# An antibody Fv against the helical face of an ACT domain

The surface covered by this binder centred on a helix of an ACT domain-containing protein from Actinomycetes. Small hydrophobic side chains lay exposed along the helix, a loop led from its end into a strand, and arginines flanked the patch on both sides. All structures and binding effects described here were computed, so experiments might show something different.

Target sequence: MSLGVAEPDLDVPDCDGPDGDVPERAGRTVTVFTARVVETRGLLARIAVQLNPYDVRELALSLEDNQLQVTVEGNGFDANRVAARLDKIVGVLDVTYS

Starting Fv: VH: QVQLQESGPGLVKPSQTLSLTCTVSGGSITSGDSVWSWIRQPPGKGLEWIGVIFADGLTEYSPSLKSRVSISWDTSKNQFSLKLSSVTPADTAVYYCARLIMIDFSILFYYWGQGTMVTVSS VL: QSALTQPPSVSGTPGQSVTISCAGANNNIDGDYHVSWYQQLPGTAPKLMIYKNSKRPSGIPDRFSGSKSGNTASLTISGLQAEDEADYYCASPDDDEPQVFGTGTKLTVL

Numbering is sequential along each chain. Binder residues carry the prefix VH or VL, and residues without a prefix belong to the target.

In the starting complex, VH F54 lay against A45, R46 and V49 of the helix, while VH D56 formed a salt bridge with R46. From CDR-H3, VH I107 covered A48, V49 and N52, and VH F105 reached V56 and L59. The VL loops met the stretch from N52 to D55 and the helical arginines R81 and R85.

## 1. VL Q99→R

What VL Q99→R produced was essentially unaltered predicted binding. The CDR-L3 glutamine had only grazed N52, and the arginine, in a shifted pose, grazed V49 and N52. The new charge found no acidic partner, and the starting design remained the running best.

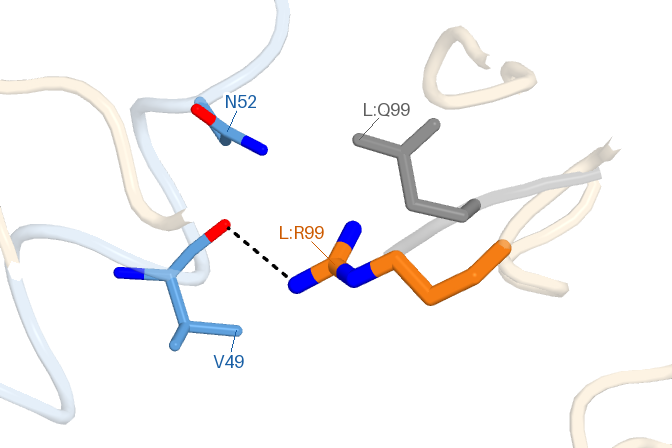
VL Q99→R is shown near V49 and N52, with the old side chain gray, the new one orange and target residues blue. In every panel, a dashed line is a polar contact in that particular model; the text counts only contacts that most of the models share.

## 2. VL P98→G

The VL P98→G variant's computed affinity was roughly maintained. This CDR-L3 position lost its backbone hydrogen bond to N52, and as the pose moved, VH F54 left A45 while VL D95 settled against R81. Gains and losses may have balanced, and the edit was not kept.

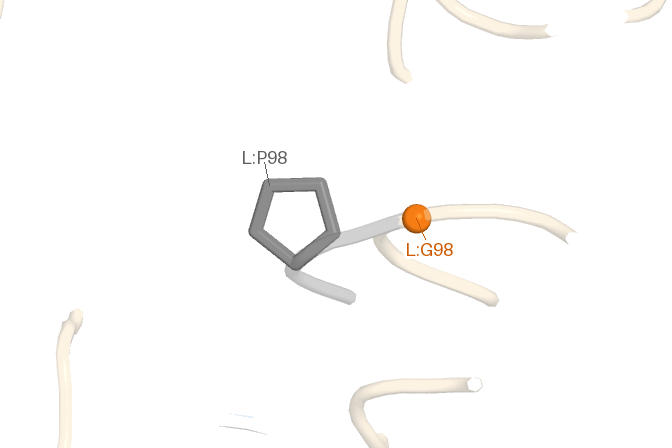
VL P98→G is shown with the old binder laid onto the new pose.

## 3. VH F54→H

When VH F54→H was introduced, the model showed looser binding. The CDR-H2 phenylalanine had covered A45, R46 and V49, whereas the histidine variant could not be placed reliably. A smaller, more polar ring probably suited this largely nonpolar patch less well, and phenylalanine stayed.

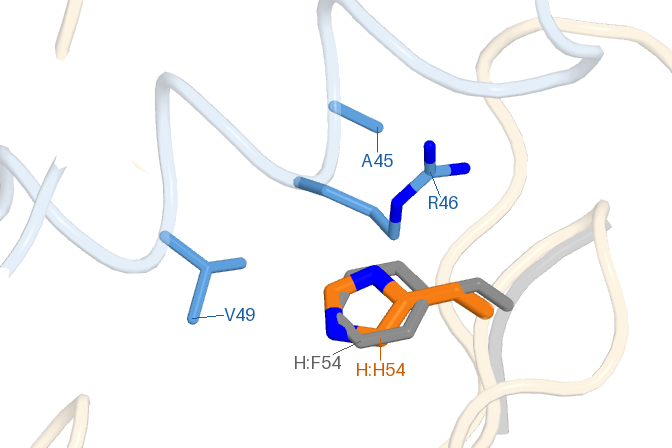
VH F54→H is laid onto the earlier pose beside A45, R46 and V49.

## 4. VH F105→Y

Per the model, VH F105→Y probably enhanced recognition of the target. The pose adjusted, and the CDR-H3 ring kept V56 and L59 while also reaching E58. Tyrosine preserves aromatic packing and adds a hydroxyl, which may have suited the partly polar strand, although no new hydrogen bond was seen. This design became the running best.

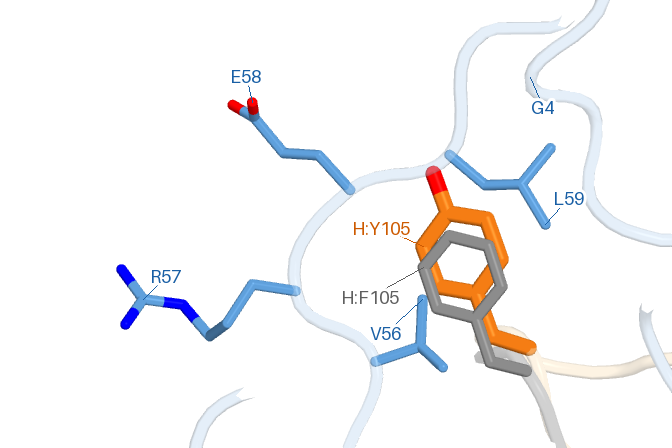
VH F105→Y is shown near V56, E58 and L59, with the old binder laid onto the new pose.

## 5. VH S106→P

The VH S106→P form was predicted to grip the target far less tightly. Serine had only brushed N52, while proline pressed against A48, L51, N52 and V56, and VH L108 gained contacts too. However, VH Y105 lost V56 and E58, and VH I107 lost A48. Proline's constrained backbone probably rearranged CDR-H3 at the expense of better interactions, and the edit was dropped.

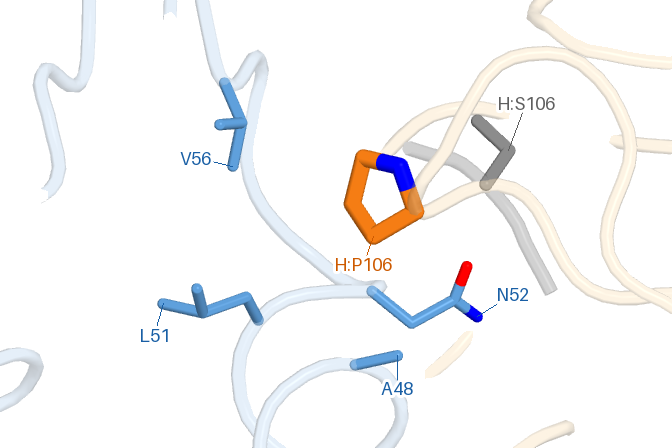
VH S106→P is shown with A48, L51, N52 and V56.

## 6. VH Y111→P

VH Y111→P produced much weaker modelled binding and was set aside. Neither residue held a lasting contact with the target, yet VH Y105 slipped off L59 and VH I107 exchanged packing on A48 for N52. The effect was presumably indirect, with the tyrosine or its backbone supporting the base of CDR-H3.

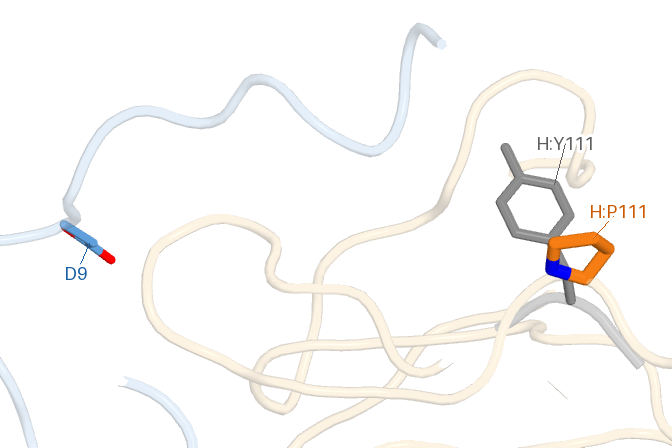
VH Y111→P is shown with D9.

## 7. VH D104→H

The VH D104→H variant's predicted affinity fell sharply. The CDR-H3 aspartate had no stable partner, whereas histidine hydrogen-bonded to D16. In the altered pose, other VH residues picked up P8, C15 and A45, while VL H34 lost D55. New contacts with the target's N-terminal stretch apparently did not repay that disturbance, and aspartate was retained.

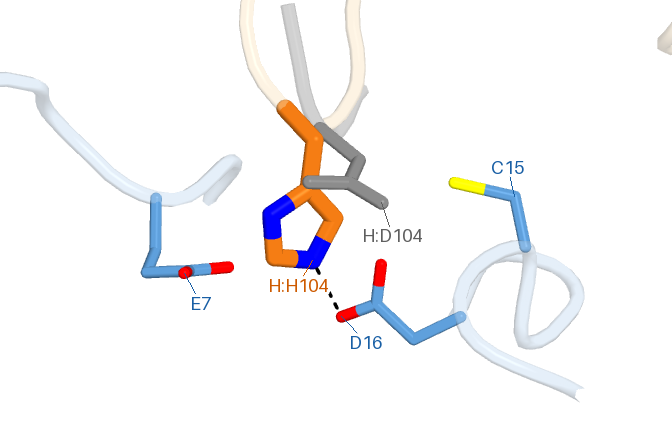
VH D104→H is shown with E7, C15 and D16.

## 8. VH D56→Y

With VH D56→Y in place, the computation showed far looser binding. Tyrosine still leaned on R41 but could not replace the salt bridge to R46, and VH Y105 lost E58 as the pose shifted. This arginine-rich corner seemed to need a negative charge from CDR-H2, and the running best stood.

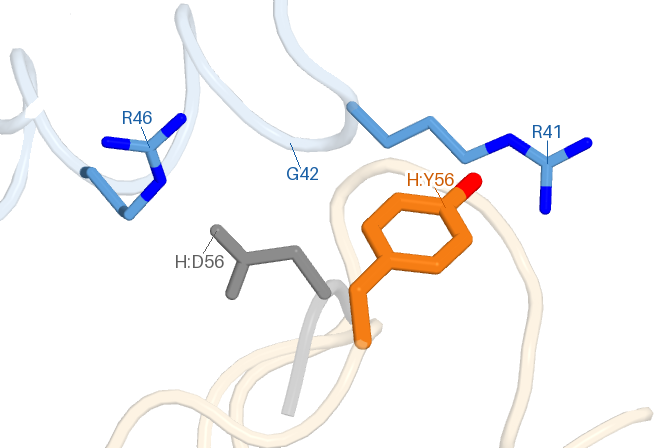
VH D56→Y is shown with R41, G42 and R46.

## 9. VH D56→S, VH Y105→R and VH Y110→R

Per the model, VH D56→S, VH Y105→R and VH Y110→R together probably impaired recognition severely. No dependable pose emerged. The edits removed the partner of R46, the ring on the strand and a CDR-H3 tyrosine with no steady contact. Added positive charge may also have been unwelcome near the target's arginines, but the causes could not be separated, and none of the edits was kept.

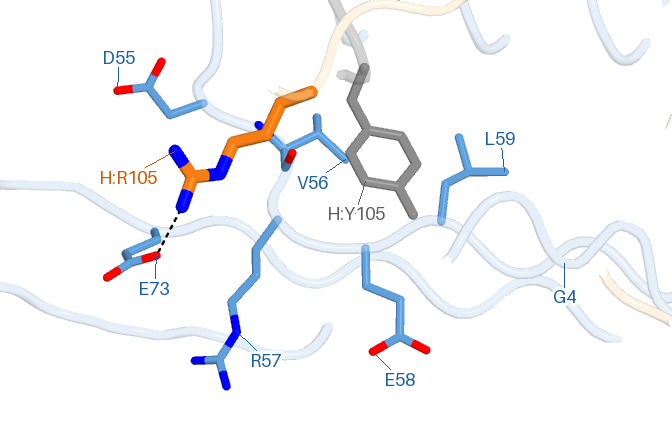
VH Y105→R is shown with target residues including D55, V56, R57, E58 and L59.

## 10. VH G32→Q, VL P57→I and VL S58→F

The form carrying VH G32→Q, VL P57→I and VL S58→F was expected to grip about as tightly as the running best. In CDR-H1, glutamine exchanged faint contacts with R41 and G42 for equally faint ones with L3 and G4. The VL positions lost their light touch on D11, V12 and P13, while VH D33 gained hydrogen bonds to the backbone of L44 and A45. These rim positions appeared tolerant, and the edits were not carried forward.

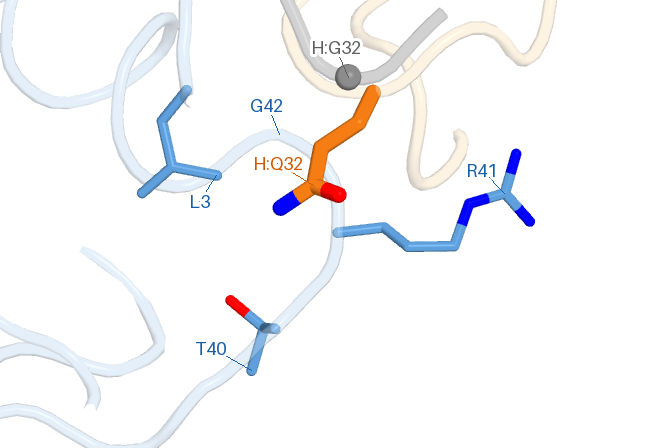
VH G32→Q is shown with L3, T40, R41 and G42.

## 11. VH D56→E

What VH D56→E produced was nearly unchanged predicted binding. Glutamate preserved both the contact with R41 and the salt bridge to R46, and also lay along R46. Set beside the tyrosine result, this suggested that charge mattered more here than exact length. The running best kept its aspartate.

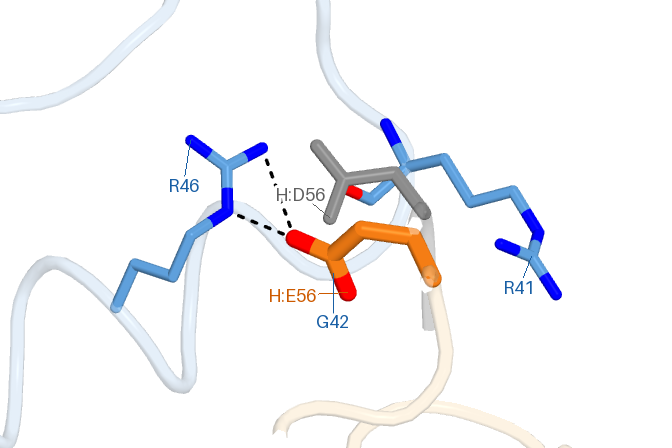
VH D56→E is shown with R41, G42 and R46.

## 12. VH T30→S, VL G31→E and VL Q99→F

With VH T30→S, VL G31→E and VL Q99→F, computed affinity increased. VH S30 made a backbone hydrogen bond to R41, which threonine had only skimmed in the running best. VL E31 formed a salt bridge with R81 where glycine had no partner, and VL F99 replaced a faint contact at N52 with packing on V49. VL P98 joined it there, and VH D33 met L3.

An acid beside an arginine and a ring on an exposed valine were both plausible gains, but no edit was tested alone. All three entered the new running best.

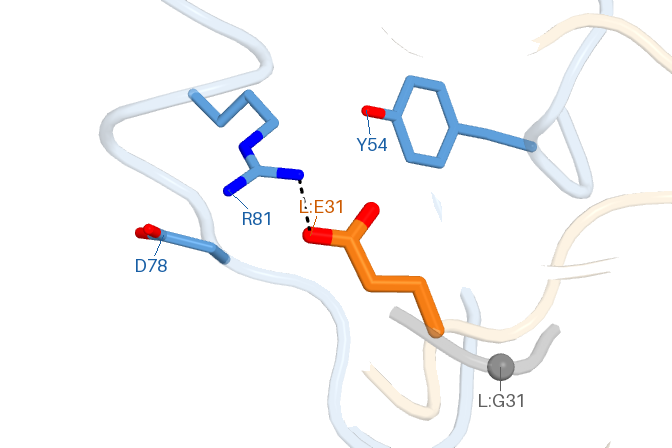
VL G31→E is shown with Y54, D78 and R81.

## 13. VH S31→N, VH V35→D and VH I101→P

Introducing VH S31→N, VH V35→D and VH I101→P gave far looser modelled binding, with no trustworthy placement. Beforehand, VH S31 had no regular partner, VH V35 had grazed A45, and VH I101 had rested on G4 and A6. A charge in a probably sheltered site or a proline in CDR-H3 could each have distorted the binding surface. The set was discarded.

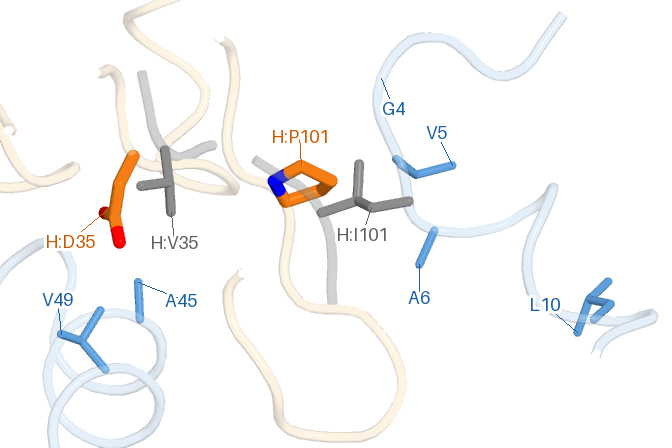
VH I101→P and VH V35→D are shown with G4, V5, A6, L10, A45 and V49.

## 14. VL Y33→N

According to the model, VL Y33→N probably improved recognition. Tyrosine had covered P53 and Y54, whereas asparagine scarcely reached P53. In the new pose, VL I29 took over both residues and VL D32 hydrogen-bonded to the backbone of F77, although VL D95 lost its salt bridge with R81. Removing the bulky ring seemingly let the rest of CDR-L1 sit closer, and this design became the running best.

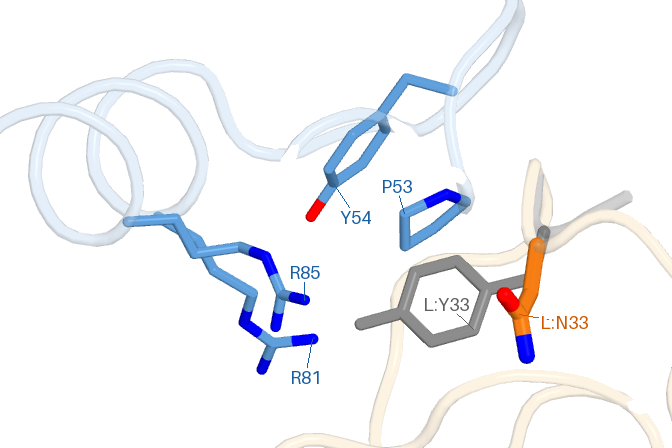
VL Y33→N is shown with P53, Y54, R81 and R85.

## 15. VH S30→T, VH Y105→F and VL N33→Y

The form with VH S30→T, VH Y105→F and VL N33→Y, all returns to starting residues, was predicted to grip less tightly. Threonine lost the bond to R41 and VH D56 lost one to T40, while phenylalanine still covered V56 and L59. VL Y33 reclaimed P53 and Y54 as VL I29 left them, supporting the idea that the two competed for one site. The reversions could not be weighed individually and were not adopted.

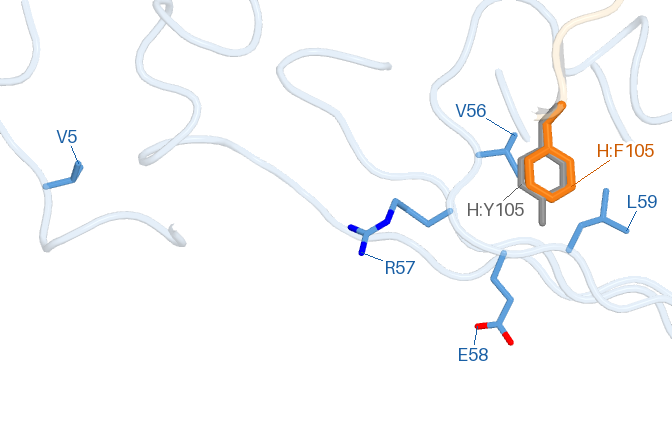
VH Y105→F is shown with V5, V56, R57, E58 and L59.

## 16. VH Y110→R, VL D30→F and VL S54→K

Together, VH Y110→R, VL D30→F and VL S54→K produced weaker computed binding. VL D30 had lain against F77 and D78, hydrogen-bonded to the D78 backbone and paired with R81, and phenylalanine did none of this. VL I29 also left P53 and Y54, and VL H34 lost its backbone bond to P53. VH position 110 remained out of contact.

In CDR-L2, VL K54 gained the P18 backbone and a salt bridge with D21, and other VL residues formed links to R25 and R85. These apparently did not offset the disruption of CDR-L1, and the running best was unchanged.

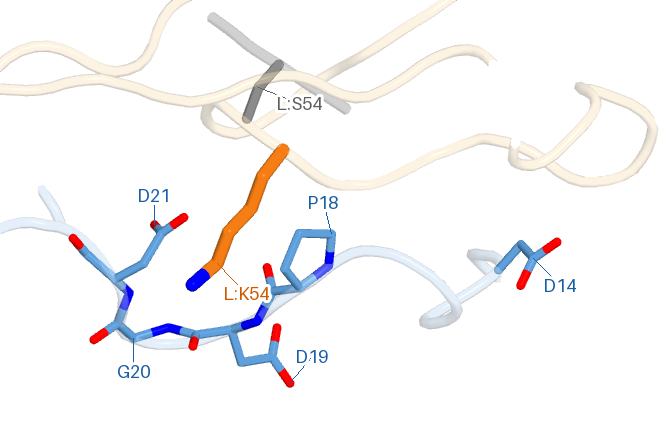
VL S54→K is shown with D14, P18, D19, G20 and D21.

## 17. VH L58→A, VH I103→G and VH Y105→F

With VH L58→A, VH I103→G and VH Y105→F, predicted affinity decreased greatly. Alanine in CDR-H2 no longer reached R46 and V90. Glycine, replacing an isoleucine with no steady contact, brushed D11 and may have made CDR-H3 more flexible. Phenylalanine kept V56 and L59 and added P13 and E58, so touching E58 did not ensure a good result. Polar links formed to N75 and R81, but VL I29 lost its packing and VH D56 its bond to T40. No single cause was isolated, and the edits were rejected.

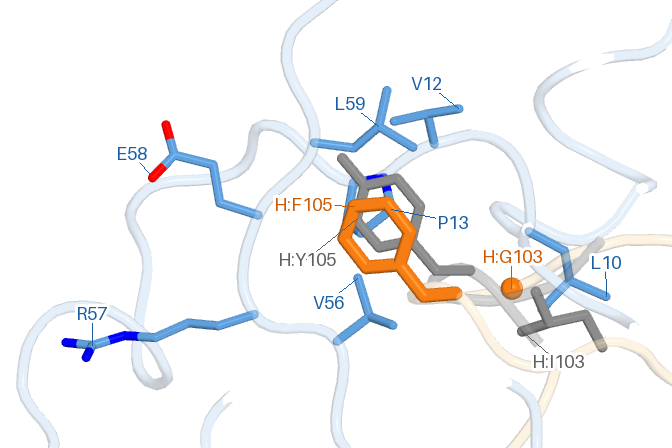
VH Y105→F and VH I103→G are shown with target residues including P13, V56, E58 and L59.

## The resulting Fv

Design 14 was the best overall and was predicted to bind far better than the start. It carried VH T30→S, VH F105→Y, VL G31→E, VL Y33→N and VL Q99→F.

Final Fv: VH: QVQLQESGPGLVKPSQTLSLTCTVSGGSISSGDSVWSWIRQPPGKGLEWIGVIFADGLTEYSPSLKSRVSISWDTSKNQFSLKLSSVTPADTAVYYCARLIMIDYSILFYYWGQGTMVTVSS VL: QSALTQPPSVSGTPGQSVTISCAGANNNIDEDNHVSWYQQLPGTAPKLMIYKNSKRPSGIPDRFSGSKSGNTASLTISGLQAEDEADYYCASPDDDEPFVFGTGTKLTVL

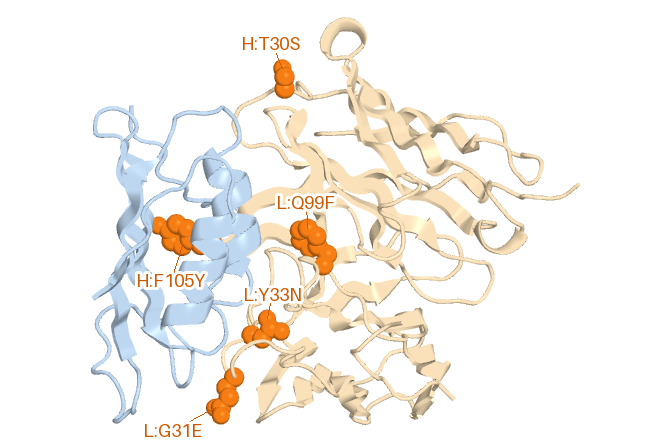
The final complex is shown with the target pale blue, the binder pale orange and side chains that differ from the start as orange spheres.

## What this target wanted from a binder

The predictions favored nonpolar cover over A45, A48 and V49, supplied by VH F54, VH I107, VL P98 and VL F99, with VH L58 alongside on R46 and V90. They also favored an aromatic ring at VH position 105 against V56 and L59, where tyrosine outperformed phenylalanine for reasons the contacts did not settle.

Around that core, the favored design met arginines with acids. Either aspartate or glutamate served at VH position 56 opposite R46, and VL D95 paired with R85. R81 was finally held by VL D30, rather than by VL E31 as in design 12. A small asparagine at VL position 33 was preferred to tyrosine, apparently leaving room for VL I29 beside VL H34 on P53 and Y54.

The predictions argued against histidine at VH positions 54 and 104, loss of the acid facing R46, and proline at VH positions 106 and 111. Extra contacts with the target's N-terminal stretch brought no net predicted benefit when the established hold on the central site was disturbed.